The target was a helix-turn-helix protein from Actinomycetes.

Target sequence: MNLSDLKTSAQVHDEQRHDPEFRSEWDRTAFANDVALRILRYRQEHGLTQAGLAREVGMTQSVIARLESGDQPPSIATLVKLSKGTGMDFNIKVSGGAVEFIAA

Starting nanobody (VHH) sequence: DVQLVESGGGLVQPGGSLRLSCVASGFPFHLFNMGWVRQAPGKGLEWVSEIISVGLAAYADSVKGRFAISRDNAKNTLYLQMNRLKPEDTAVYYCARGEAPDDEFDYAGQGTQVTVSS

A model of the two together, with the target as the first chain:
């Protein structure tokens, strides 16, 4: 598939995303999924198990597993622990009753 | 390496049904929004359906009520159930992946042919 063709479909796709319920859930899950991906990538790059990362950041293995599931957005306190233990930086914006991830 | 492998296409008469499958590998499937796009002969890509990571789905108006997208995160597999097929549904169907927060698909498979003809 040609990626330029996907860009044309993205214009049509954006129009279909005007469903308020769908758009709201898409926005809400984006933050949680991004943090989960960053945690997974960090563990892979450093050869860590979930338990190993949990020890590095001061959490339990079950908390790490929950973060990697992407089911719920992390709290600010959780982001601080991740940042302190891994050196990750998070740039977030809270507006309109939502939290979004901002590229640094 | 990221792979998306579609299957389940074929030749079917109008009014028939097909179920497409897409097996994903090389990425954490459960964290990605997934979708189906199609390309009819001589036409551009058409967005068909998308399912977000938590299972809520959206559909193009042309397929609402006839197609159902679903996912099985334990099997890294995306599905498209296509019912009441019409000749206008004839296309190559591609499984596609999207990473939030981007609103674009960033990877697609090689596609599976669906032909609806008498």
């Amino acid at each position: 598939m040609n990626l330029s063709d996907l860009k044309t479909s993205a214009q049509v796709h954006d129009e279909q995303r005007h469903d308020p319920e769908f758009r709201s859930e898409w926005d809400r899950t984006a933050f949680a999924n991004d943090v989960a991906l960053r945690i997974l990538r960090y563990r892979q790059e450093h050869g860590l198990t979930q338990a190993g990362l949990a020890r590095e950041v001061g959490m339990t293995q079950s908390v790490i597993a929950r973060l990697e599931s992407g089911d719920q957005p992390p709290s600010i306190a959780t982001l601080v622990k991740l940042s302190k233990g891994t050196g990750m930086d998070f740039n977030i914006k809270v507006s309109g009753g939502a939290v979004e991830f901002i590229a640094a | 390496d990221v792979q998306l492998v579609e299957s389940g296409g074929g030749l079917v008469q109008p009014g028939g049904s097909l179920r497409l499958s897409c097996v994903a590998s090389g990425f954490p499937f459960h964290l990605f929004n997934m979708g189906w796009v199609r390309q009819a002969p001589g036409k551009g890509l058409e967005w068909v359906s998308e399912i977000i990571s938590v299972g809520l789905a959206a559909y193009a108006d042309s397929v609402k009520g006839r197609f159902a997208i679903s996912r099985d995160n334990a099997k890294n597999t995306l599905y498209l159930q296509m019912n009441r097929l019409k000749p206008e549904d004839t296309a190559v169907y591609y499984c596609a992946r999207g990473e939030a927060p981007d609103d674009e698909f960033d990877y697609a498979g090689q596609g599976t042919q669906v032909t609806v003809s008498s």

All structures and effects described here were computed by a predictive model, and none was confirmed experimentally.

The H30N variant was predicted to be a poorer binder than its parent, the best design so far, here the starting sequence. Binder H30 had hydrogen-bonded to the backbone of target E68 and rested against S69. The variant could not be placed reliably, so it is only an inference that the shorter asparagine failed to replace these contacts.

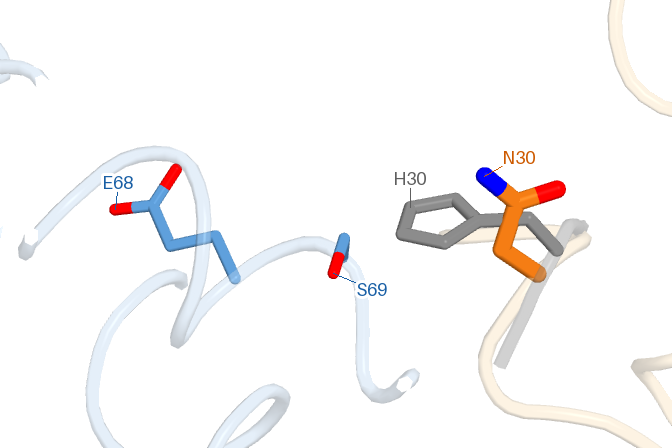
H30N, with the variant laid onto the parent's pose, showing the old side chain in gray, the new one in orange and target E68 and S69 in blue. The close-ups each come from a single predicted structure, whose polar contacts are dashed; some don't hold up in repeat predictions, and the text doesn't count them.

According to the model, P28L likely diminished binding. Binder P28 had packed against L37 and L40, a hydrophobic patch on a target helix, and no dependable pose emerged with leucine. Since leucine is also nonpolar, proline's compact shape or its restraint of the backbone may have mattered.

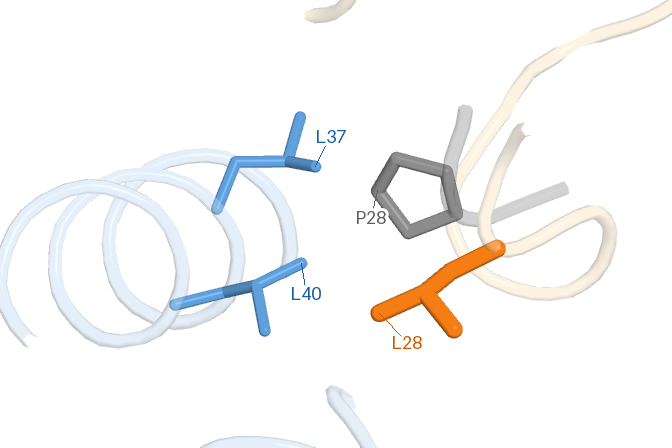
P28L with target L37 and L40.

Swapping in Y59R gave a weaker predicted binder. Binder Y59 had only grazed target Q16, and arginine found no consistent partner. Elsewhere, binder P28 lost its packing on target L37, as did binder E50 on target F22. The local contacts did not readily explain the decline.

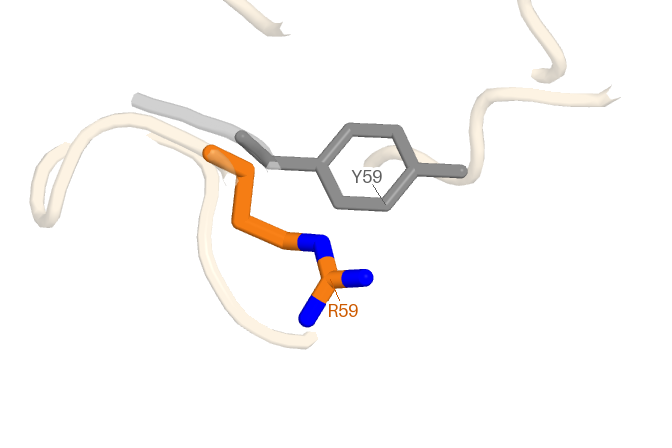
Y59R, with no target residue near enough to be drawn.

The L31F+D103E substitutions greatly reduced predicted affinity. In the parent, binder L31 lay against target N33, A36 and L37, with a backbone hydrogen bond to N33. Binder D103 hydrogen-bonded through its backbone to target H13, touched R17 and sat near the like-charged D14. The variant's binding mode was uncertain, and this comparison alone could not separate the substitutions.

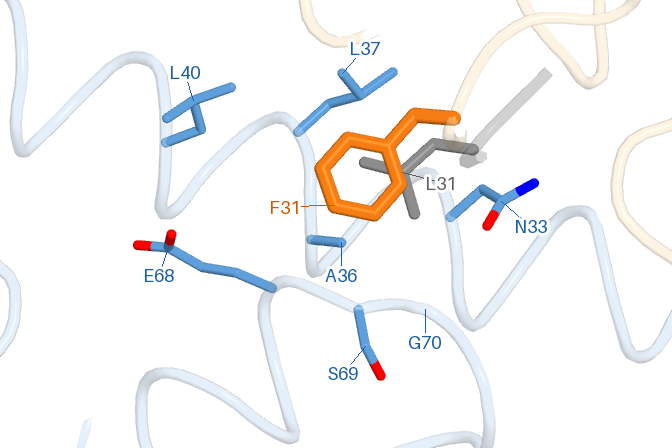
L31F with target N33, A36, L37, L40 and E68 to G70.

The effect of L31W+I52L was a large drop in computed affinity. Both substitutions altered packing sites: binder L31 on the target helix bearing A36 and L37, and binder I52 against target F22, E25 and W26. Tryptophan may have been too bulky, but with no trustworthy pose and neither substitution tested alone, the cause remained open.

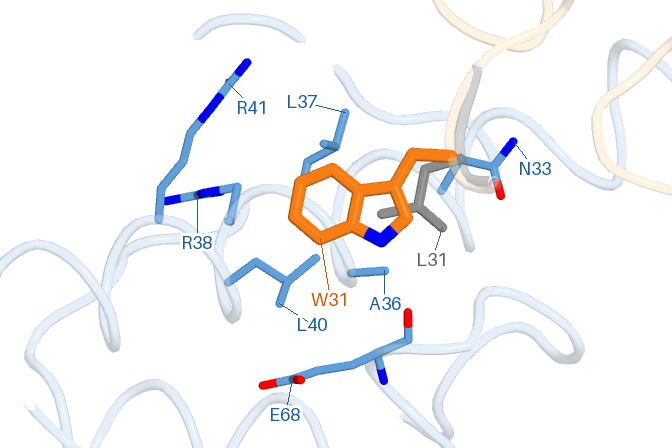
L31W, with the variant laid onto the parent's pose, among target residues including N33, A36, L37 and R41.

When D103E was introduced alone, predicted binding weakened. Binder residue 103 gave up its contacts with target H13 and R17 and instead hydrogen-bonded through its backbone to S9. The charge was unchanged, so the extra side-chain length may have shifted the loop. The loss was smaller than for L31F+D103E, suggesting that phenylalanine at position 31 had added to the damage there.

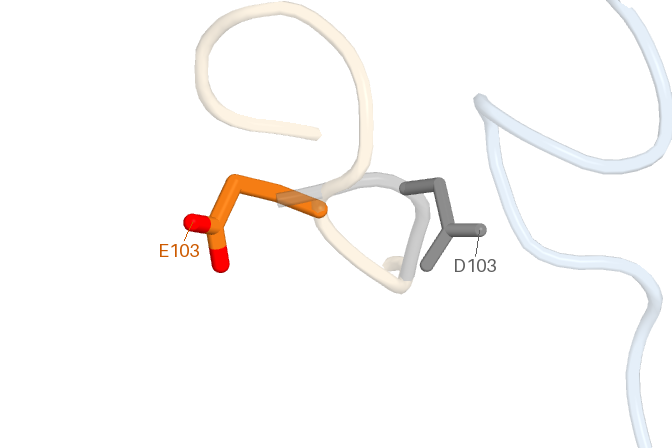
D103E, with the parent laid onto the new pose and no target residue close enough to be drawn.

The L31I+D106L variant was judged by the model to be a severely impaired binder. Binder L31 had fitted against target N33, A36 and L37, whereas binder D106 had only brushed target L3. Isoleucine branches closer to the backbone than leucine, and D106L removed a charge, but without a credible pose neither change could be singled out. The starting design remained the parent.

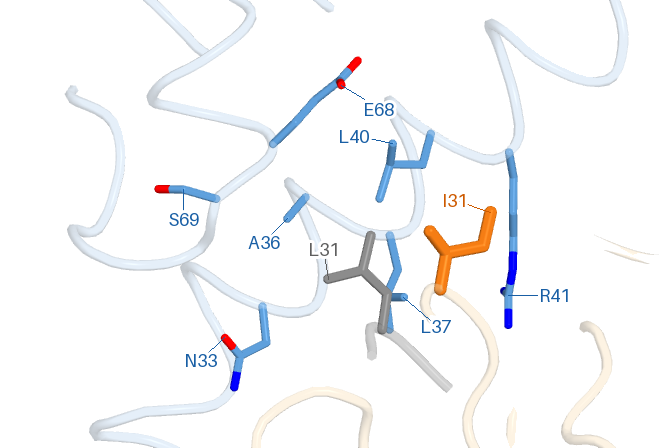
L31I with target residues including N33, A36, L37 and L40.

The model indicated that P101A likely enhanced binding. Binder P101 had made only glancing contact with target W26 and A30, whereas alanine packed against D34. The neighboring binder A100 gained a backbone hydrogen bond to target W26, binder L56 reached target F22, and binder D103 no longer lay near the like-charged target D14. Removing the proline ring plausibly let the loop settle against the helix. This variant became the parent.

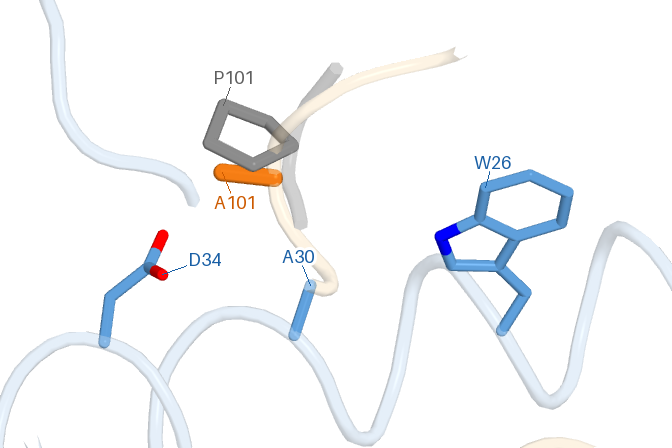
P101A with target W26, A30 and D34.

With F105A+Y107L swapped in, the nanobody was predicted to bind more weakly. Binder F105 had packed on target L6, which binder Y107 also touched lightly. In the variant, A105 met target S9 instead and L107 had no lasting contact. Binder V37 also lost target L6, binder W47 moved from target H13 to V12, and binder E50 lost its salt bridge to target R17. Poorer hydrophobic cover of L6 was a plausible cause, though the substitutions were not separated.

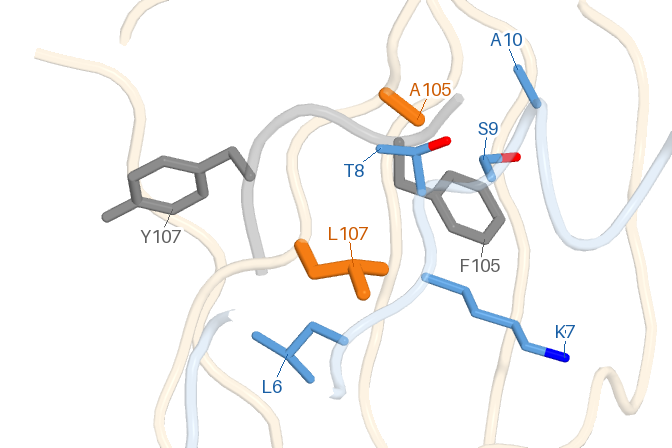
F105A+Y107L with target L6, K7, T8, S9 and A10.

The D102Y substitution was roughly neutral with respect to predicted affinity. Aspartate and tyrosine alike only skimmed target W26, so the aromatic ring appeared to add no useful packing. Contacts of binder V37 with target L6 and binder E104 with target K7 disappeared without evident cost. The substitution was not carried forward.

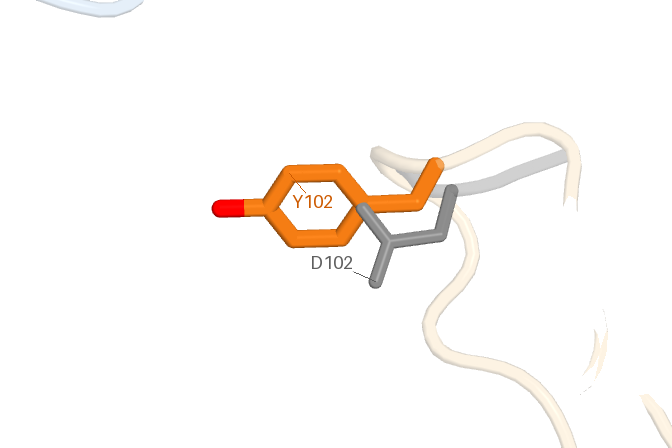
D102Y, with no target residue within drawing distance.

F105N lowered computed affinity sharply. Phenylalanine had covered target L6, while the smaller, polar asparagine held no stable contact with the target. Binder W47 again shifted from target H13 to V12, and binder E99 came away from target L37. Together with F105A+Y107L, this suggested that position 105 needed a large nonpolar side chain against the target's N-terminal segment.

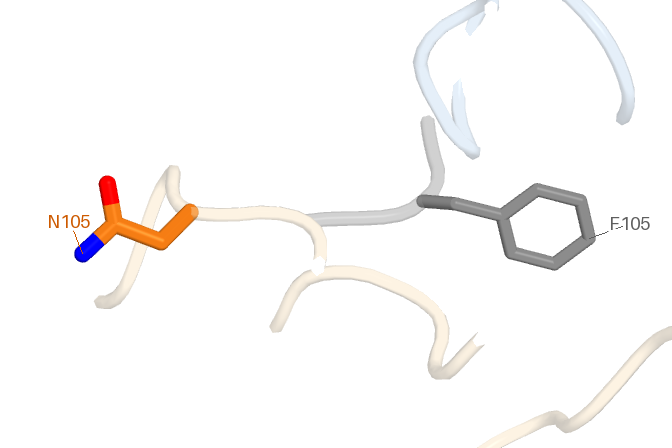
F105N, with the parent laid onto the new pose and no target residue near enough to be drawn.

On introduction of L31S+A100L, binding was expected to weaken greatly. Binder L31 had contacted target N33, A36 and L37, and binder A100 had sat against target A30 and N33 while its backbone hydrogen-bonded to W26. No reliable complex was obtained. Serine may have removed needed hydrophobic contact, leucine may have crowded a site suited to alanine, or both.

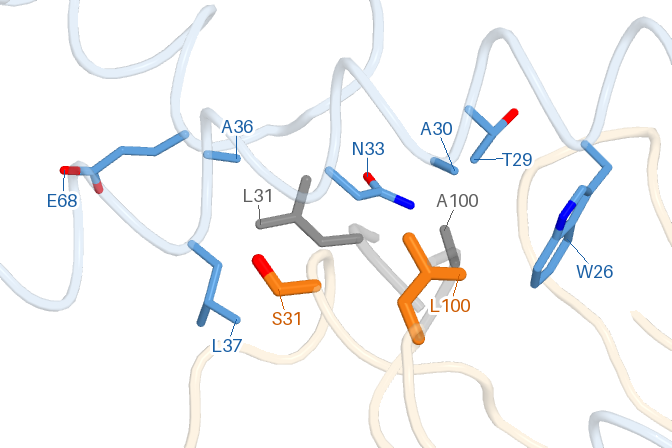
L31S+A100L with target residues including W26, A30, N33, A36 and L37.

For Y59R+F105N, the prediction was a much poorer binder. The parent's light contact between binder Y59 and target Q16, and the packing of binder F105 on target L6, could not be followed in the variant because its placement was uncertain. Each substitution had been unfavorable alone, and combining them brought no sign of compensation.

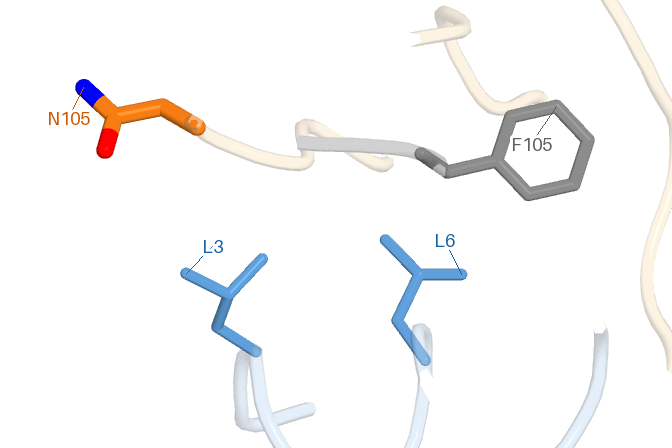
F105N, with the double variant laid onto the parent's pose, beside target L3 and L6.

By the model's estimate, L31A likely reduced binding. Leucine had spanned target N33, A36 and L37, whereas alanine scarcely reached N33. A new contact between binder F105 and target A10 did not make up the difference. This variant isolated position 31 and supported the inference that leucine's nonpolar reach along the helix contributed to the interface.

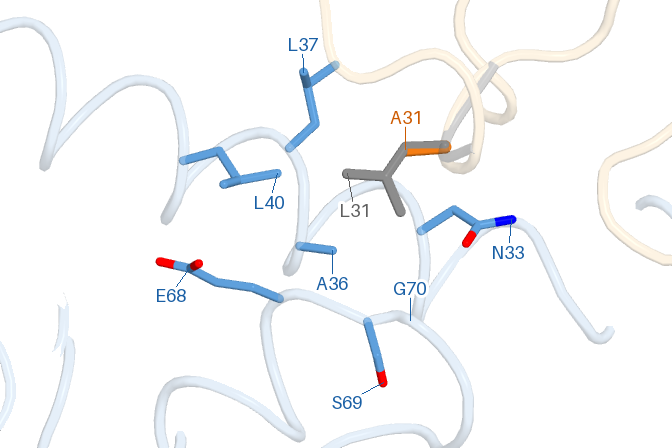
L31A with target N33, A36, L37, L40 and E68 to G70.

Swapping in A101Y left a weaker binder in the prediction. Alanine had touched target D34 alone, while tyrosine also packed on target A30, F31, E100 and F101 and hydrogen-bonded to the backbones of F31, V99 and F101. However, binder E99 lost its packing on target L37, and binder A100 lost its hydrogen bond to target W26. The large ring may have made its contacts by displacing the surrounding loop, so a broader footprint for one residue did not mean a better interface.

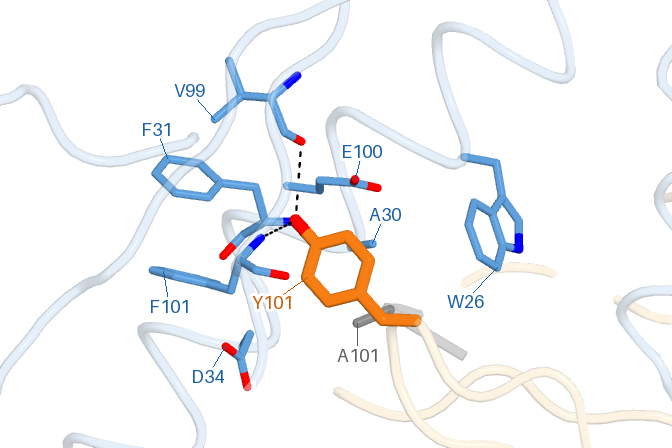
A101Y with target W26, A30, F31, D34 and V99 to F101.

The L56W+A101Y substitutions reduced modelled affinity for the target. Binder L56 had lain against target E21, F22 and E25, and tryptophan kept only F22 and E25. Binder Y101 packed on target A30, F31, D34 and F101, and binder E99 again lost target L37. Tryptophan thus did not rescue A101Y, and the P101A design remained the parent.

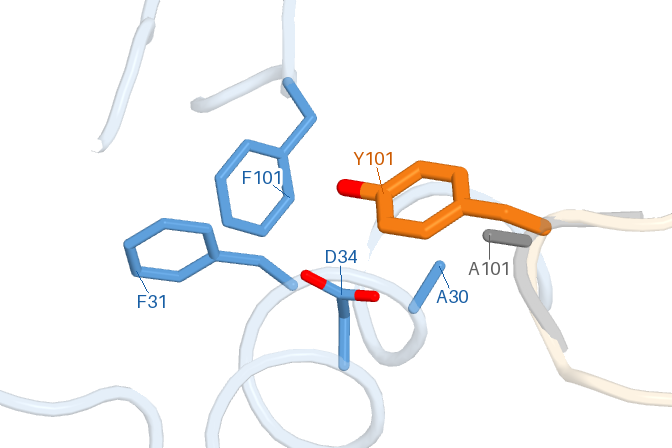
A101Y in the double variant, with target A30, F31, D34 and F101.

The effect of I52N+A58I was to raise predicted affinity. Binder I52 had packed on target F22, E25 and W26, and asparagine retained only W26. Binder residue 58, which as alanine had touched only target F22, now also reached H13, Q16 and W26. Binder E50 gained a hydrogen bond to target S9 and binder L56 gained target W26, while binder P28, L31 and W47 lost packing on target L37, N33 and Q16, respectively. Isoleucine may have filled space beside the target's aromatic rings, with asparagine making room, but neither substitution was tested alone. Both were kept.

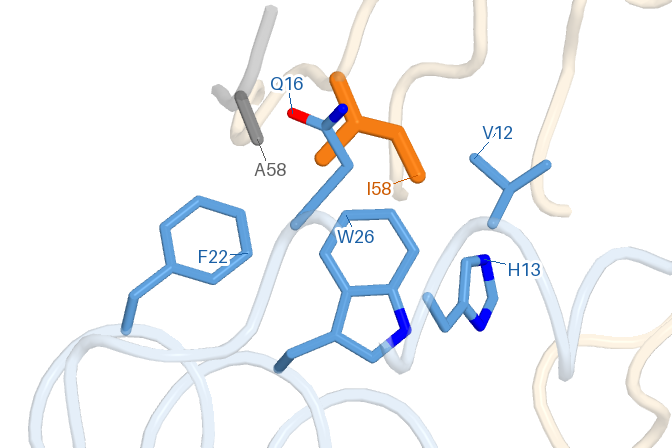
A58I with target V12, H13, Q16, F22 and W26.

The best design overall carried I52N+A58I+P101A. It was predicted to bind far better than the starting nanobody, with a confidently modelled interface.

Final sequence: DVQLVESGGGLVQPGGSLRLSCVASGFPFHLFNMGWVRQAPGKGLEWVSEINSVGLAIYADSVKGRFAISRDNAKNTLYLQMNRLKPEDTAVYYCARGEAADDEFDYAGQGTQVTVSS

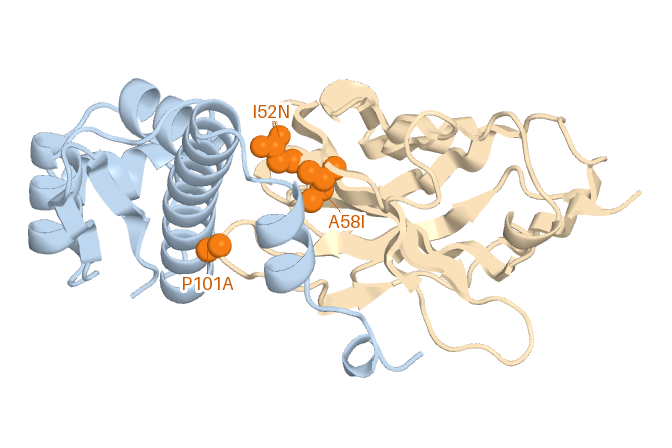
The whole final complex, with the target in pale blue, the binder in pale orange and the side chains of I52N+A58I+P101A as orange spheres.

Taken together, the predictions favored a binder with well-fitted nonpolar side chains at several target sites. Against target A36, L37 and L40, they favored binder P28 and L31, with H30 reaching the nearby target E68 and S69. Alanine appeared too small at position 31, and the aromatic, beta-branched and polar replacements all fared badly, although only in combination. At the target's N-terminal segment, the predictions favored a large hydrophobic residue at binder position 105, even though F105 was not among the final model's direct contacts. Around target F22 and W26, they favored binder I58 paired with N52, alongside the retained L56.

Against target A30, N33 and D34, the predictions favored small residues: alanine over proline or tyrosine at binder position 101 and, less certainly, alanine at 100. They also favored keeping binder Y59 and D103, while position 102 tolerated tyrosine without benefit. The changes they disfavored most consistently were trimming the hydrophobic side chains at positions 31 and 105 and adding bulk where the binder loop lay close to the target helix.